# Design review: a minibinder against a beta-galactosidase

The target was a beta-galactosidase from Pseudomonadota, possibly a single domain of the enzyme. All structures and binding outcomes here came from computation, not measurement.

Target sequence: MAHLRPLDGTPTRGGVFFKGNLHVDSPGDVYVDMADWDKGYLWVNGRLLGRYWRIGPQQRLYCPGPWLKAGDNEVMVLDLHRHVAGRIRAAAHLHRENA

Starting binder, 94 residues: NNLSPEEKIKIIKKIFTLIIELFIAFFKLFKILKKTKDPLYNKMFQSMIKFLKKFYEEFKSGKFSKEGLEEMLEEAEDMISMFENFYDFIKKNQ

Structure prediction before any mutation:
């Protein structure tokens, strides 16, 4: 789970960049869950993973293991509609039962 | 609820307008990122190209669904917003 903060003060409107760190104990392929966010873009270690949208179909974004390192990985989010950070969770496997 | 031919044409015209705006936003961003040699430029360019290929394939086929057109409209607007927000952020921090 990652805790992100806005890059610019205390915004009151969407279109805000958020930055933080995602801790990974053992690097491997992960799916990054963006369900607490509205719509936007996610970067990990400066690499764009893609566009997410809460109503679908891309609520989770795949991150190849080689793009991660053990320990802290920089994440950046541009959410087009939110001005309050959501939470980011990563899972090592696609889990279809409890998605 | 299917779109009439007139509604389809209206949306397609708007997407073409957004594509022009997308190129403008990209080239403004490219000029400042080119000087920094930032790899983000390549990723943003690839995202734009992927969108344009998707639209071209749909346009060439003529098989525009309502949902597909609406998704492309949203994706174009989102990408323009992303480029503009990135430009403003970098410009503010120069």
């Amino acid at each position: 789970m990652a805790h992100l903060r806005p890059l610019d003060g205390t915004p009151t409107r969407g279109g805000v960049f958020f930055k933080g760190n995602l801790h990974v104990d053992s690097p491997g392929d992960v799916y990054v869950d963006m369900a607490d966010w509205d719509k936007g873009y996610l970067w990990v270690n400066g690499r764009l993973l893609g566009r997410y949208w809460r109503i679908g179909p891309q609520q989770r974004l795949y991150c190849p293991g080689p793009w991660l390192k053990a320990g802290d990985n920089e994440v950046m989010v541009l959410d087009l509609h939110r001005h309050v950070a959501g939470r980011i969770r990563a899972a090592a496997h696609l889990h279809r039962e409890n998605a | 609820n299917n779109l009439s031919p007139e509604e389809k044409i209206k949306i397609i015209k708007k997407i073409f307008t957004l594509i022009i705006e997308l190129f403008i936003a990209f080239f403004k961003l490219f000029k400042i990122l080119k000087k920094t040699k930032d790899p983000l430029y390549n990723k943003m360019f690839q995202s734009m190209i992927k969108f344009l290929k998707k639209f071209y394939e749909e346009f060439k086929s003529g098989k525009f669904s309502k949902e597909g057109l609406e998704e492309m409209l949203e994706e174009a607007e989102d990408m323009i917003s992303m480029f503009e927000n990135f430009y403003d952020f970098i410009k503010k921090n120069q």

The site was a surface of strands and loops. The target's Phe17, Tyr41, Trp43, Leu78 and Leu80 formed a largely hydrophobic patch, with Lys39, Arg51 and Trp53 toward one end and Leu7 and Asp8 toward the other. The starting binder met it mainly through helix 3. Each trial changed binder residues in the baseline, the best design up to that point.

Trial 1. The Glu74 to Asn variant's predicted grip was no tighter or looser than before. Glu74 had formed a salt bridge with target Lys39 and packed against target Trp53. Neutral Asn only grazed the target's Trp53 and Arg51, but binder Glu71 gained a salt bridge to Arg51, possibly compensating. The change was not kept.

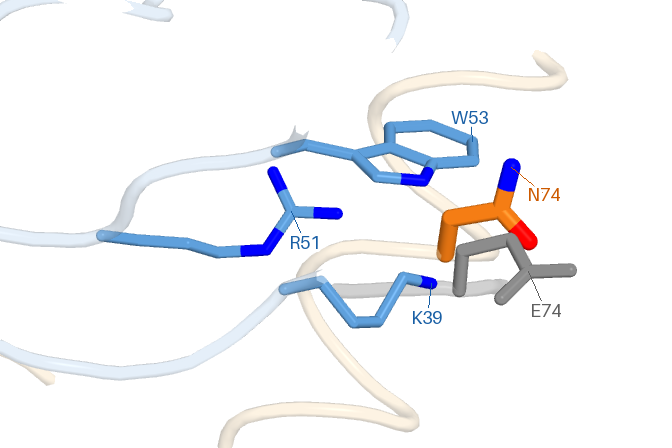
Glu74 to Asn beside target Lys39, Arg51 and Trp53, with the old side chain gray, the new one orange and the target blue. These views use one predicted model apiece and draw its polar contacts as dashes; the description keeps to bonds found in a majority of the models.

Trial 2. The short version for Asp78 to Trp: likely worse binding. Asp78, in helix 3, had formed salt bridges with the target's Lys39 and Arg51 while packing against its Tyr41 and Leu80. The variant could not be placed reliably, plausibly because a bulky, neutral ring suited that positive patch poorly.

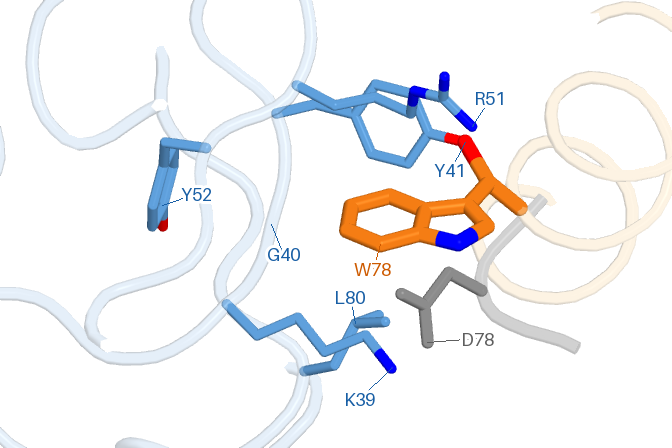
Asp78 to Trp near target Lys39, Tyr41, Arg51 and Leu80.

Trial 3. With Glu74 to Trp, Asn85 to Ser and Phe89 to Met, predicted binding was weaker than the baseline's. Asn85 had rested on the target's Phe17 and Leu78, and Phe89 on its Leu7 and Phe17. Lost packing or the missing charge at 74 could have mattered, but no dependable pose emerged.

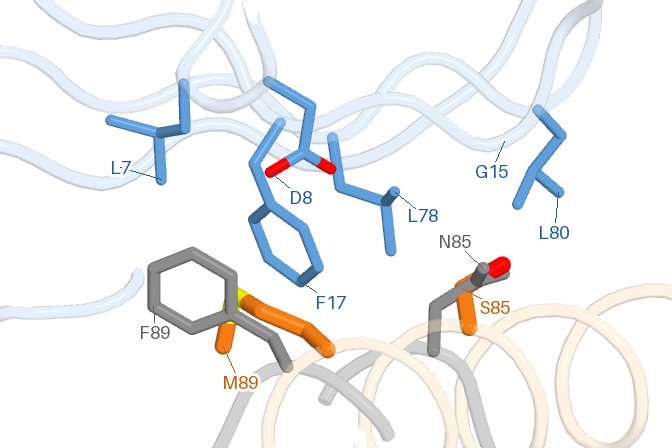
Asn85 to Ser and Phe89 to Met near target Leu7, Phe17 and Leu78.

Trial 4. Met82 to Ile, Phe89 to Ala and Lys92 to Leu loosened the modelled grip. Met82 had lain against the target's Tyr41, Trp43 and Leu78, and Lys92 had paired with its Asp8. The variant gave up that charge and the ring at 89, and its placement was uncertain. No single change could be blamed.

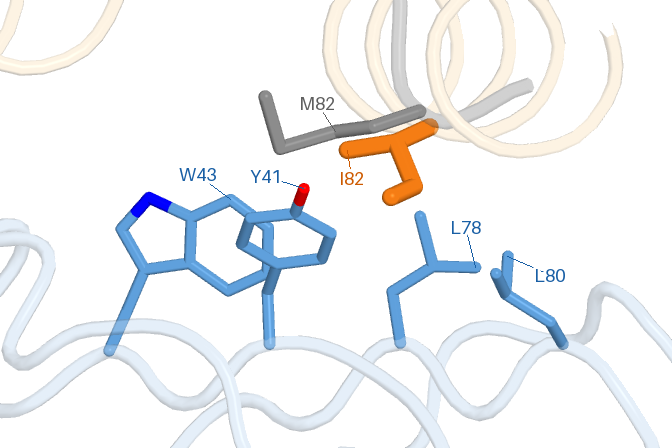
Met82 to Ile near target Tyr41, Trp43 and Leu78.

Trial 5. For Glu74 to Arg, Asp78 to Glu and Met82 to Phe, the forecast was worse binding. Arg put a positive charge where an acid had met target Lys39, Glu lengthened the acid at 78, and Phe stiffened position 82. Any of these might explain the lack of a trustworthy pose.

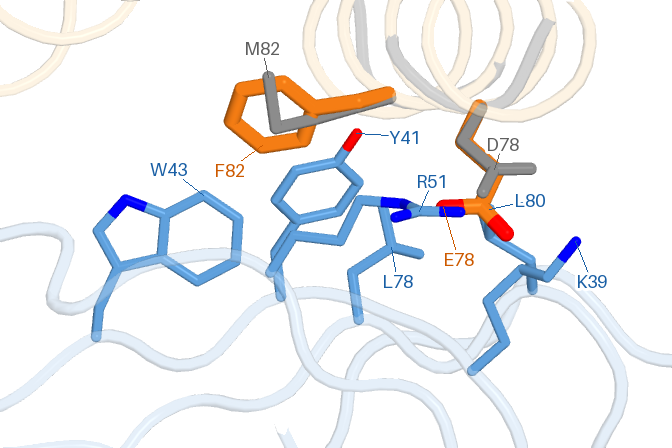
Asp78 to Glu and Met82 to Phe, overlaid on the baseline pose near target Lys39, Tyr41, Trp43 and Arg51.

Trial 6. With Leu40 to Ala, Asp78 to Glu and Met82 to Ile, computed binding was weaker. Leu40, in helix 2, had packed on target Trp43, as had Met82. Altering both may have stripped cover from that ring, though the pose was too uncertain to tell.

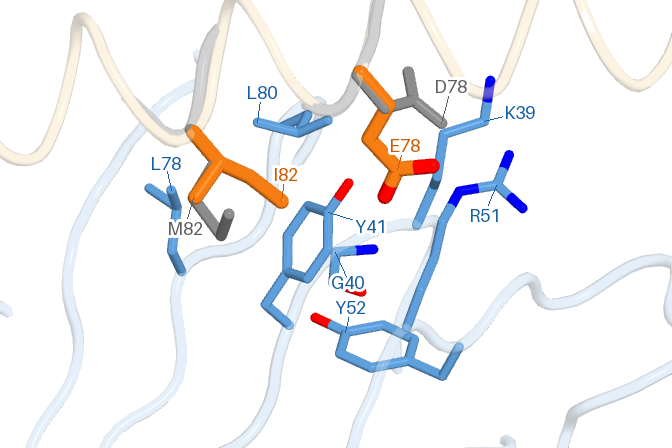
Asp78 to Glu and Met82 to Ile, overlaid on the baseline pose near target Lys39, Tyr41, Arg51 and Leu78.

Trial 7. The variant carrying Glu74 to Tyr, Met79 to Gln and Met82 to Glu had a looser predicted grip. Met79 had made a backbone hydrogen bond with target Tyr41. No reliable pose showed whether it survived, and burying an acid at 82 against hydrophobic residues was another plausible cost.

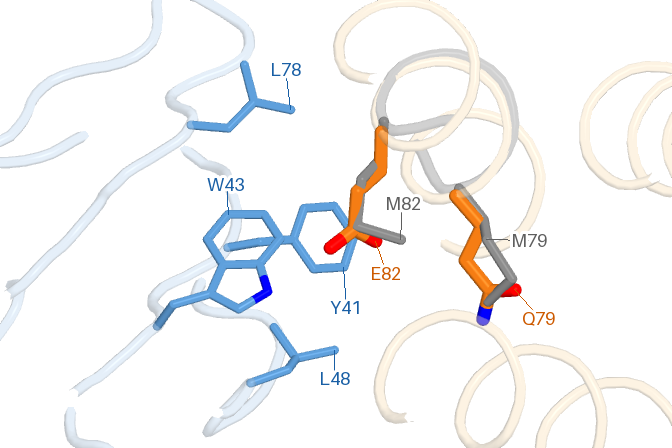
Met82 to Glu and Met79 to Gln, overlaid on the baseline pose near target Tyr41, Trp43 and Leu78.

Trial 8. In short, Lys60 to Met likely made no difference to binding. Neither side chain at this helix 2 position kept steady contact with the target, and the change was dropped.

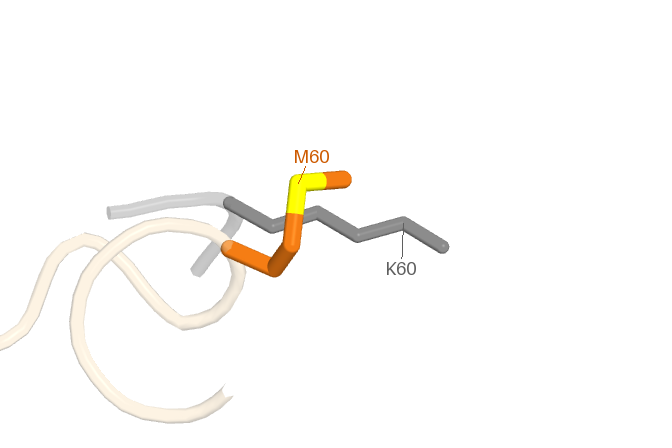
Lys60 to Met, with no target residue close enough to draw.

Trial 9. With Leu40 to Glu, Glu75 to Asp and Met82 to Tyr, modelled binding was weaker, and no convincing pose emerged. Glu75 had only brushed the target's Tyr41 and Arg51. The other changes brought a charge and a rigid ring to positions that had packed on target Trp43, making them likelier suspects.

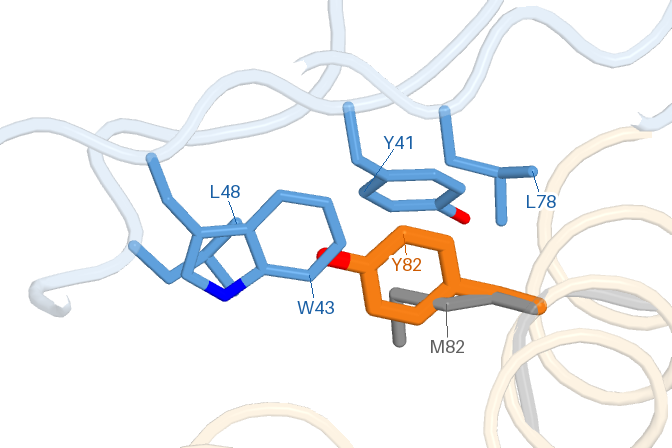
Met82 to Tyr, overlaid on the baseline pose near target Tyr41, Trp43 and Leu78.

Trial 10. Met82 to Ile, alone, loosened the predicted grip and left the pose uncertain. Ile is hydrophobic too, so shape probably mattered: flexible, unbranched Met could settle against the target's Tyr41, Trp43 and Leu78 where shorter, branched Ile might not. This change may have sufficed to weaken trials 4 and 6.

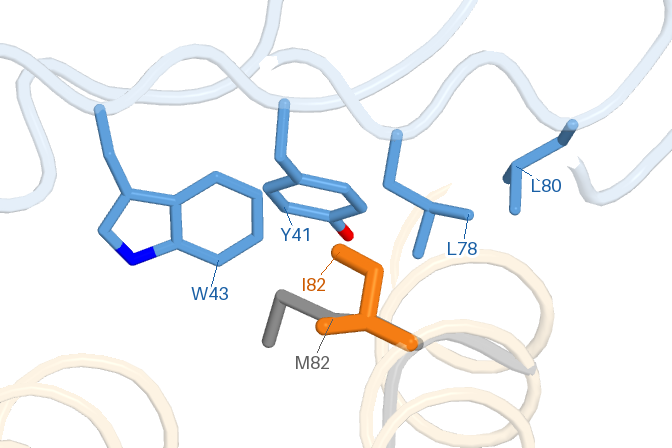
Met82 to Ile, overlaid on the baseline pose near target Tyr41, Trp43 and Leu78.

Trial 11. The short version for Ser81 to Met: likely worse binding. Ser81, in helix 3, had sat against target Leu80. Met might have seemed a natural partner for leucine, but the variant had no dependable placement, suggesting too little room for a long side chain.

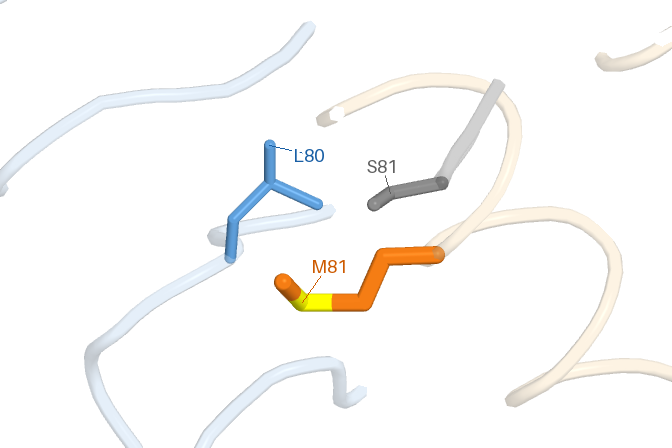
Ser81 to Met beside target Leu80.

Trial 12. With Asp78 to Phe, expected binding was weaker than the baseline's, and the pose was unresolved. Though smaller than Trp, Phe likewise offered no charge to the target's Lys39 and Arg51.

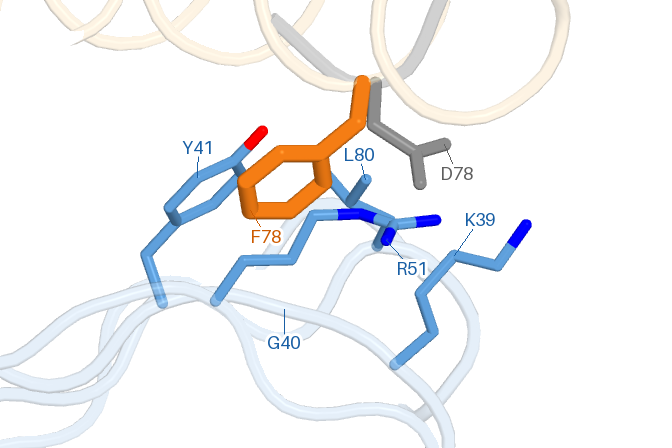
Asp78 to Phe, overlaid on the baseline pose near target Lys39, Tyr41 and Arg51.

Trial 13. Asp78 to Leu, Phe86 to Tyr and Lys92 to Asn gave a looser computed grip. They removed the charges that had paired with the target's Lys39, Arg51 and Asp8, and added a hydroxyl to the ring that had packed on its Phe17. The pose was unreliable and the effects inseparable.

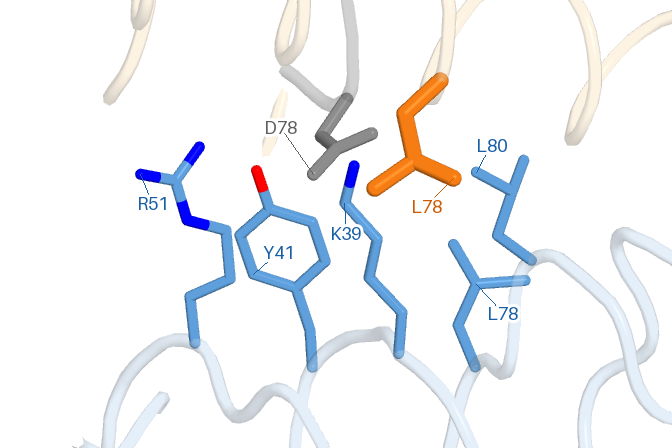
Asp78 to Leu near target Lys39, Tyr41 and Arg51.

Trial 14. For Lys43 to Ile, the forecast was little change in binding. Lys43, in helix 2, had only skimmed the target's Leu48 and Trp67, so there was perhaps little to lose. The variant's placement was doubtful, however, and it was not kept.

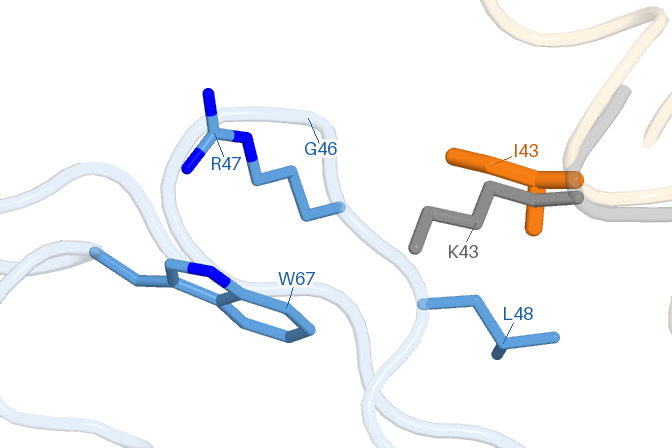
Lys43 to Ile, overlaid on the baseline pose near target Arg47, Leu48 and Trp67.

Trial 15. With Asp78 to His, predicted binding was weaker, without a secure pose. His is polar but could not supply a negative charge for the target's Lys39 and Arg51. Taken with the other variants here, this suggested a preference for a short acid.

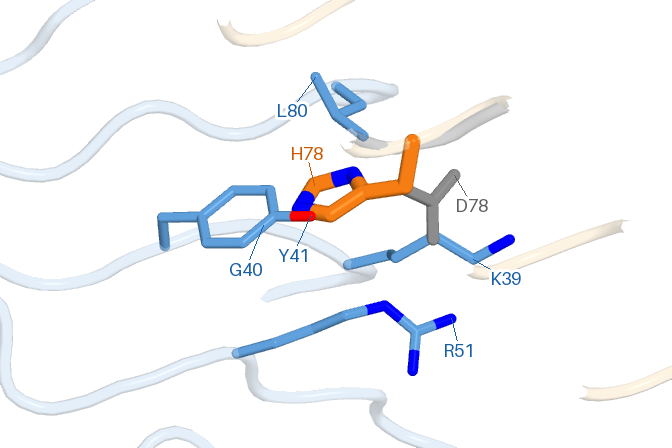
Asp78 to His, overlaid on the baseline pose near target Lys39, Tyr41 and Arg51.

Trial 16. The Phe51 to Tyr variant's predicted grip was far tighter, and it became the baseline. Phe51, in helix 2, had made no steady target contact, whereas Tyr packed against the target's Tyr41, Leu48 and Gly50. Binder Met44 also gained packing on target Trp43, and binder Lys43 hydrogen-bonded to the backbone of target Asn45, despite nearing the like charge of target Arg47. The added hydroxyl appeared to help seat helix 2, although no hydrogen bond from it was identified to explain why.

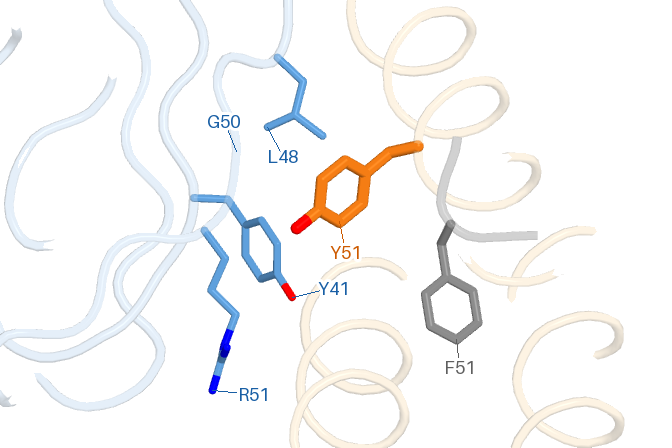
Phe51 to Tyr, with the binders overlaid, near target Tyr41, Leu48 and Gly50.

Trial 17. In short, Asn93 to Asp likely left binding unchanged. Asn93, at the end of helix 3, had lightly touched target Asp8. Asp made no steady contact, perhaps because like charges repel, but little was at stake. The change was dropped.

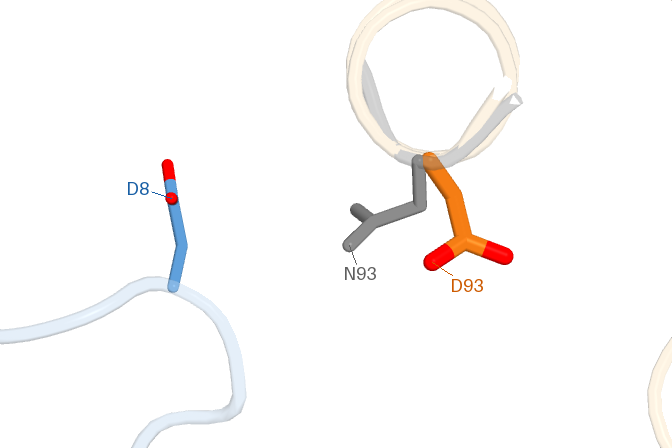
Asn93 to Asp beside target Asp8.

Trial 18. With Ser47 to Val, Glu74 to Gln and Met82 to Trp, modelled binding was far weaker. Ser47, in helix 2, had packed on the target's Arg47 and Leu48 and hydrogen-bonded to the Leu48 backbone. Val lacked its hydroxyl, Gln removed a charge, and Trp may have crowded position 82. No credible pose remained to distinguish these causes.

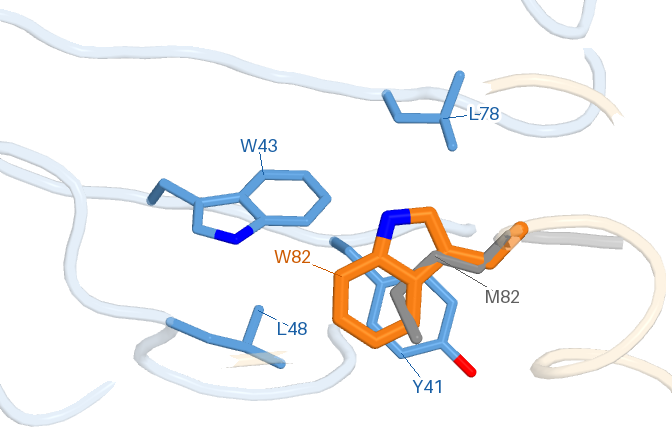
Met82 to Trp, overlaid on the baseline pose near target Tyr41, Trp43 and Leu78.

Trial 19. Glu74 to Asn, Glu75 to Gln and Ser81 to Ala tightened the predicted grip, and all were kept. Asn74 gave up the salt bridge to target Lys39 but still packed on target Trp53, while Gln75 only grazed the target's Tyr41 and Arg51. Ala81, small and helix-friendly, stayed against target Leu80, and binder Glu71 gained packing on target Pro57. These contacts did not clearly explain the gain, and no single change could be credited.

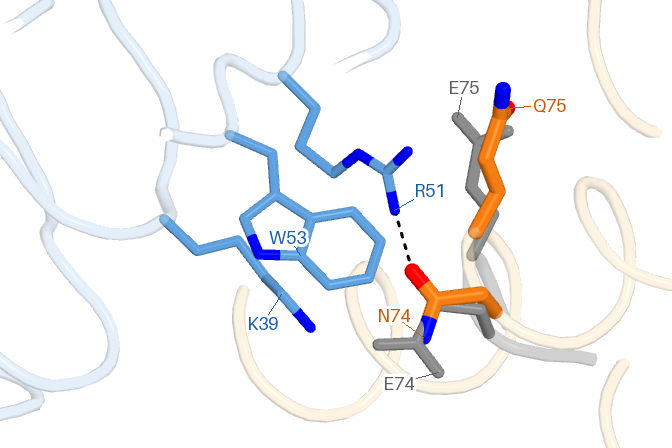
Glu74 to Asn and Glu75 to Gln near target Lys39, Arg51 and Trp53.

The best design came from trial 19 and carried Phe51 to Tyr, Glu74 to Asn, Glu75 to Gln and Ser81 to Ala. It was predicted to bind far better than the start, with a confidently modelled interface.

Final binder: NNLSPEEKIKIIKKIFTLIIELFIAFFKLFKILKKTKDPLYNKMFQSMIKYLKKFYEEFKSGKFSKEGLEEMLNQAEDMIAMFENFYDFIKKNQ

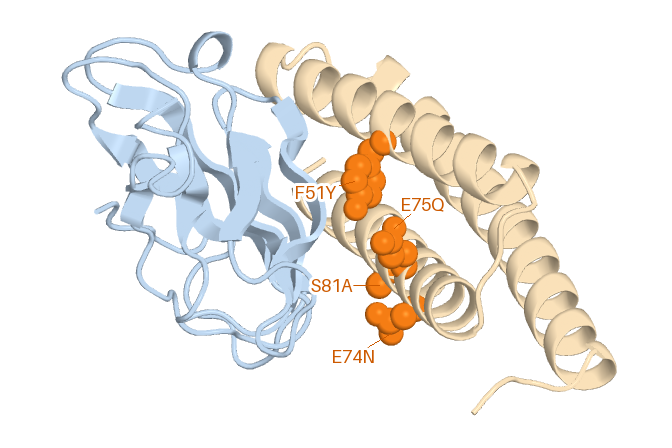
The final complex, with the target pale blue, the binder pale orange and side chains that differ from the start as orange spheres.

The predictions favored a binder that engaged this target with both helices 2 and 3. On helix 2, the clearest preference was for Tyr at 51, against the target's Tyr41, Leu48 and Gly50. Met44 and Met48 covered target Trp43, while Lys43 and Ser47 hydrogen-bonded to the target's backbone.

On helix 3, the predictions favored short, acidic Asp78 for the target's Lys39 and Arg51, flexible Met82 on its Tyr41, Trp43 and Leu78, and a small residue at 81 against its Leu80. Phe86 and Phe89 covered target Phe17, though neither was tested alone, and Glu71 paired with target Arg51. Acids at 74 and 75 appeared dispensable. The changes to avoid, on the evidence of single substitutions, were rings at 78, branched Ile at 82 and long Met at 81.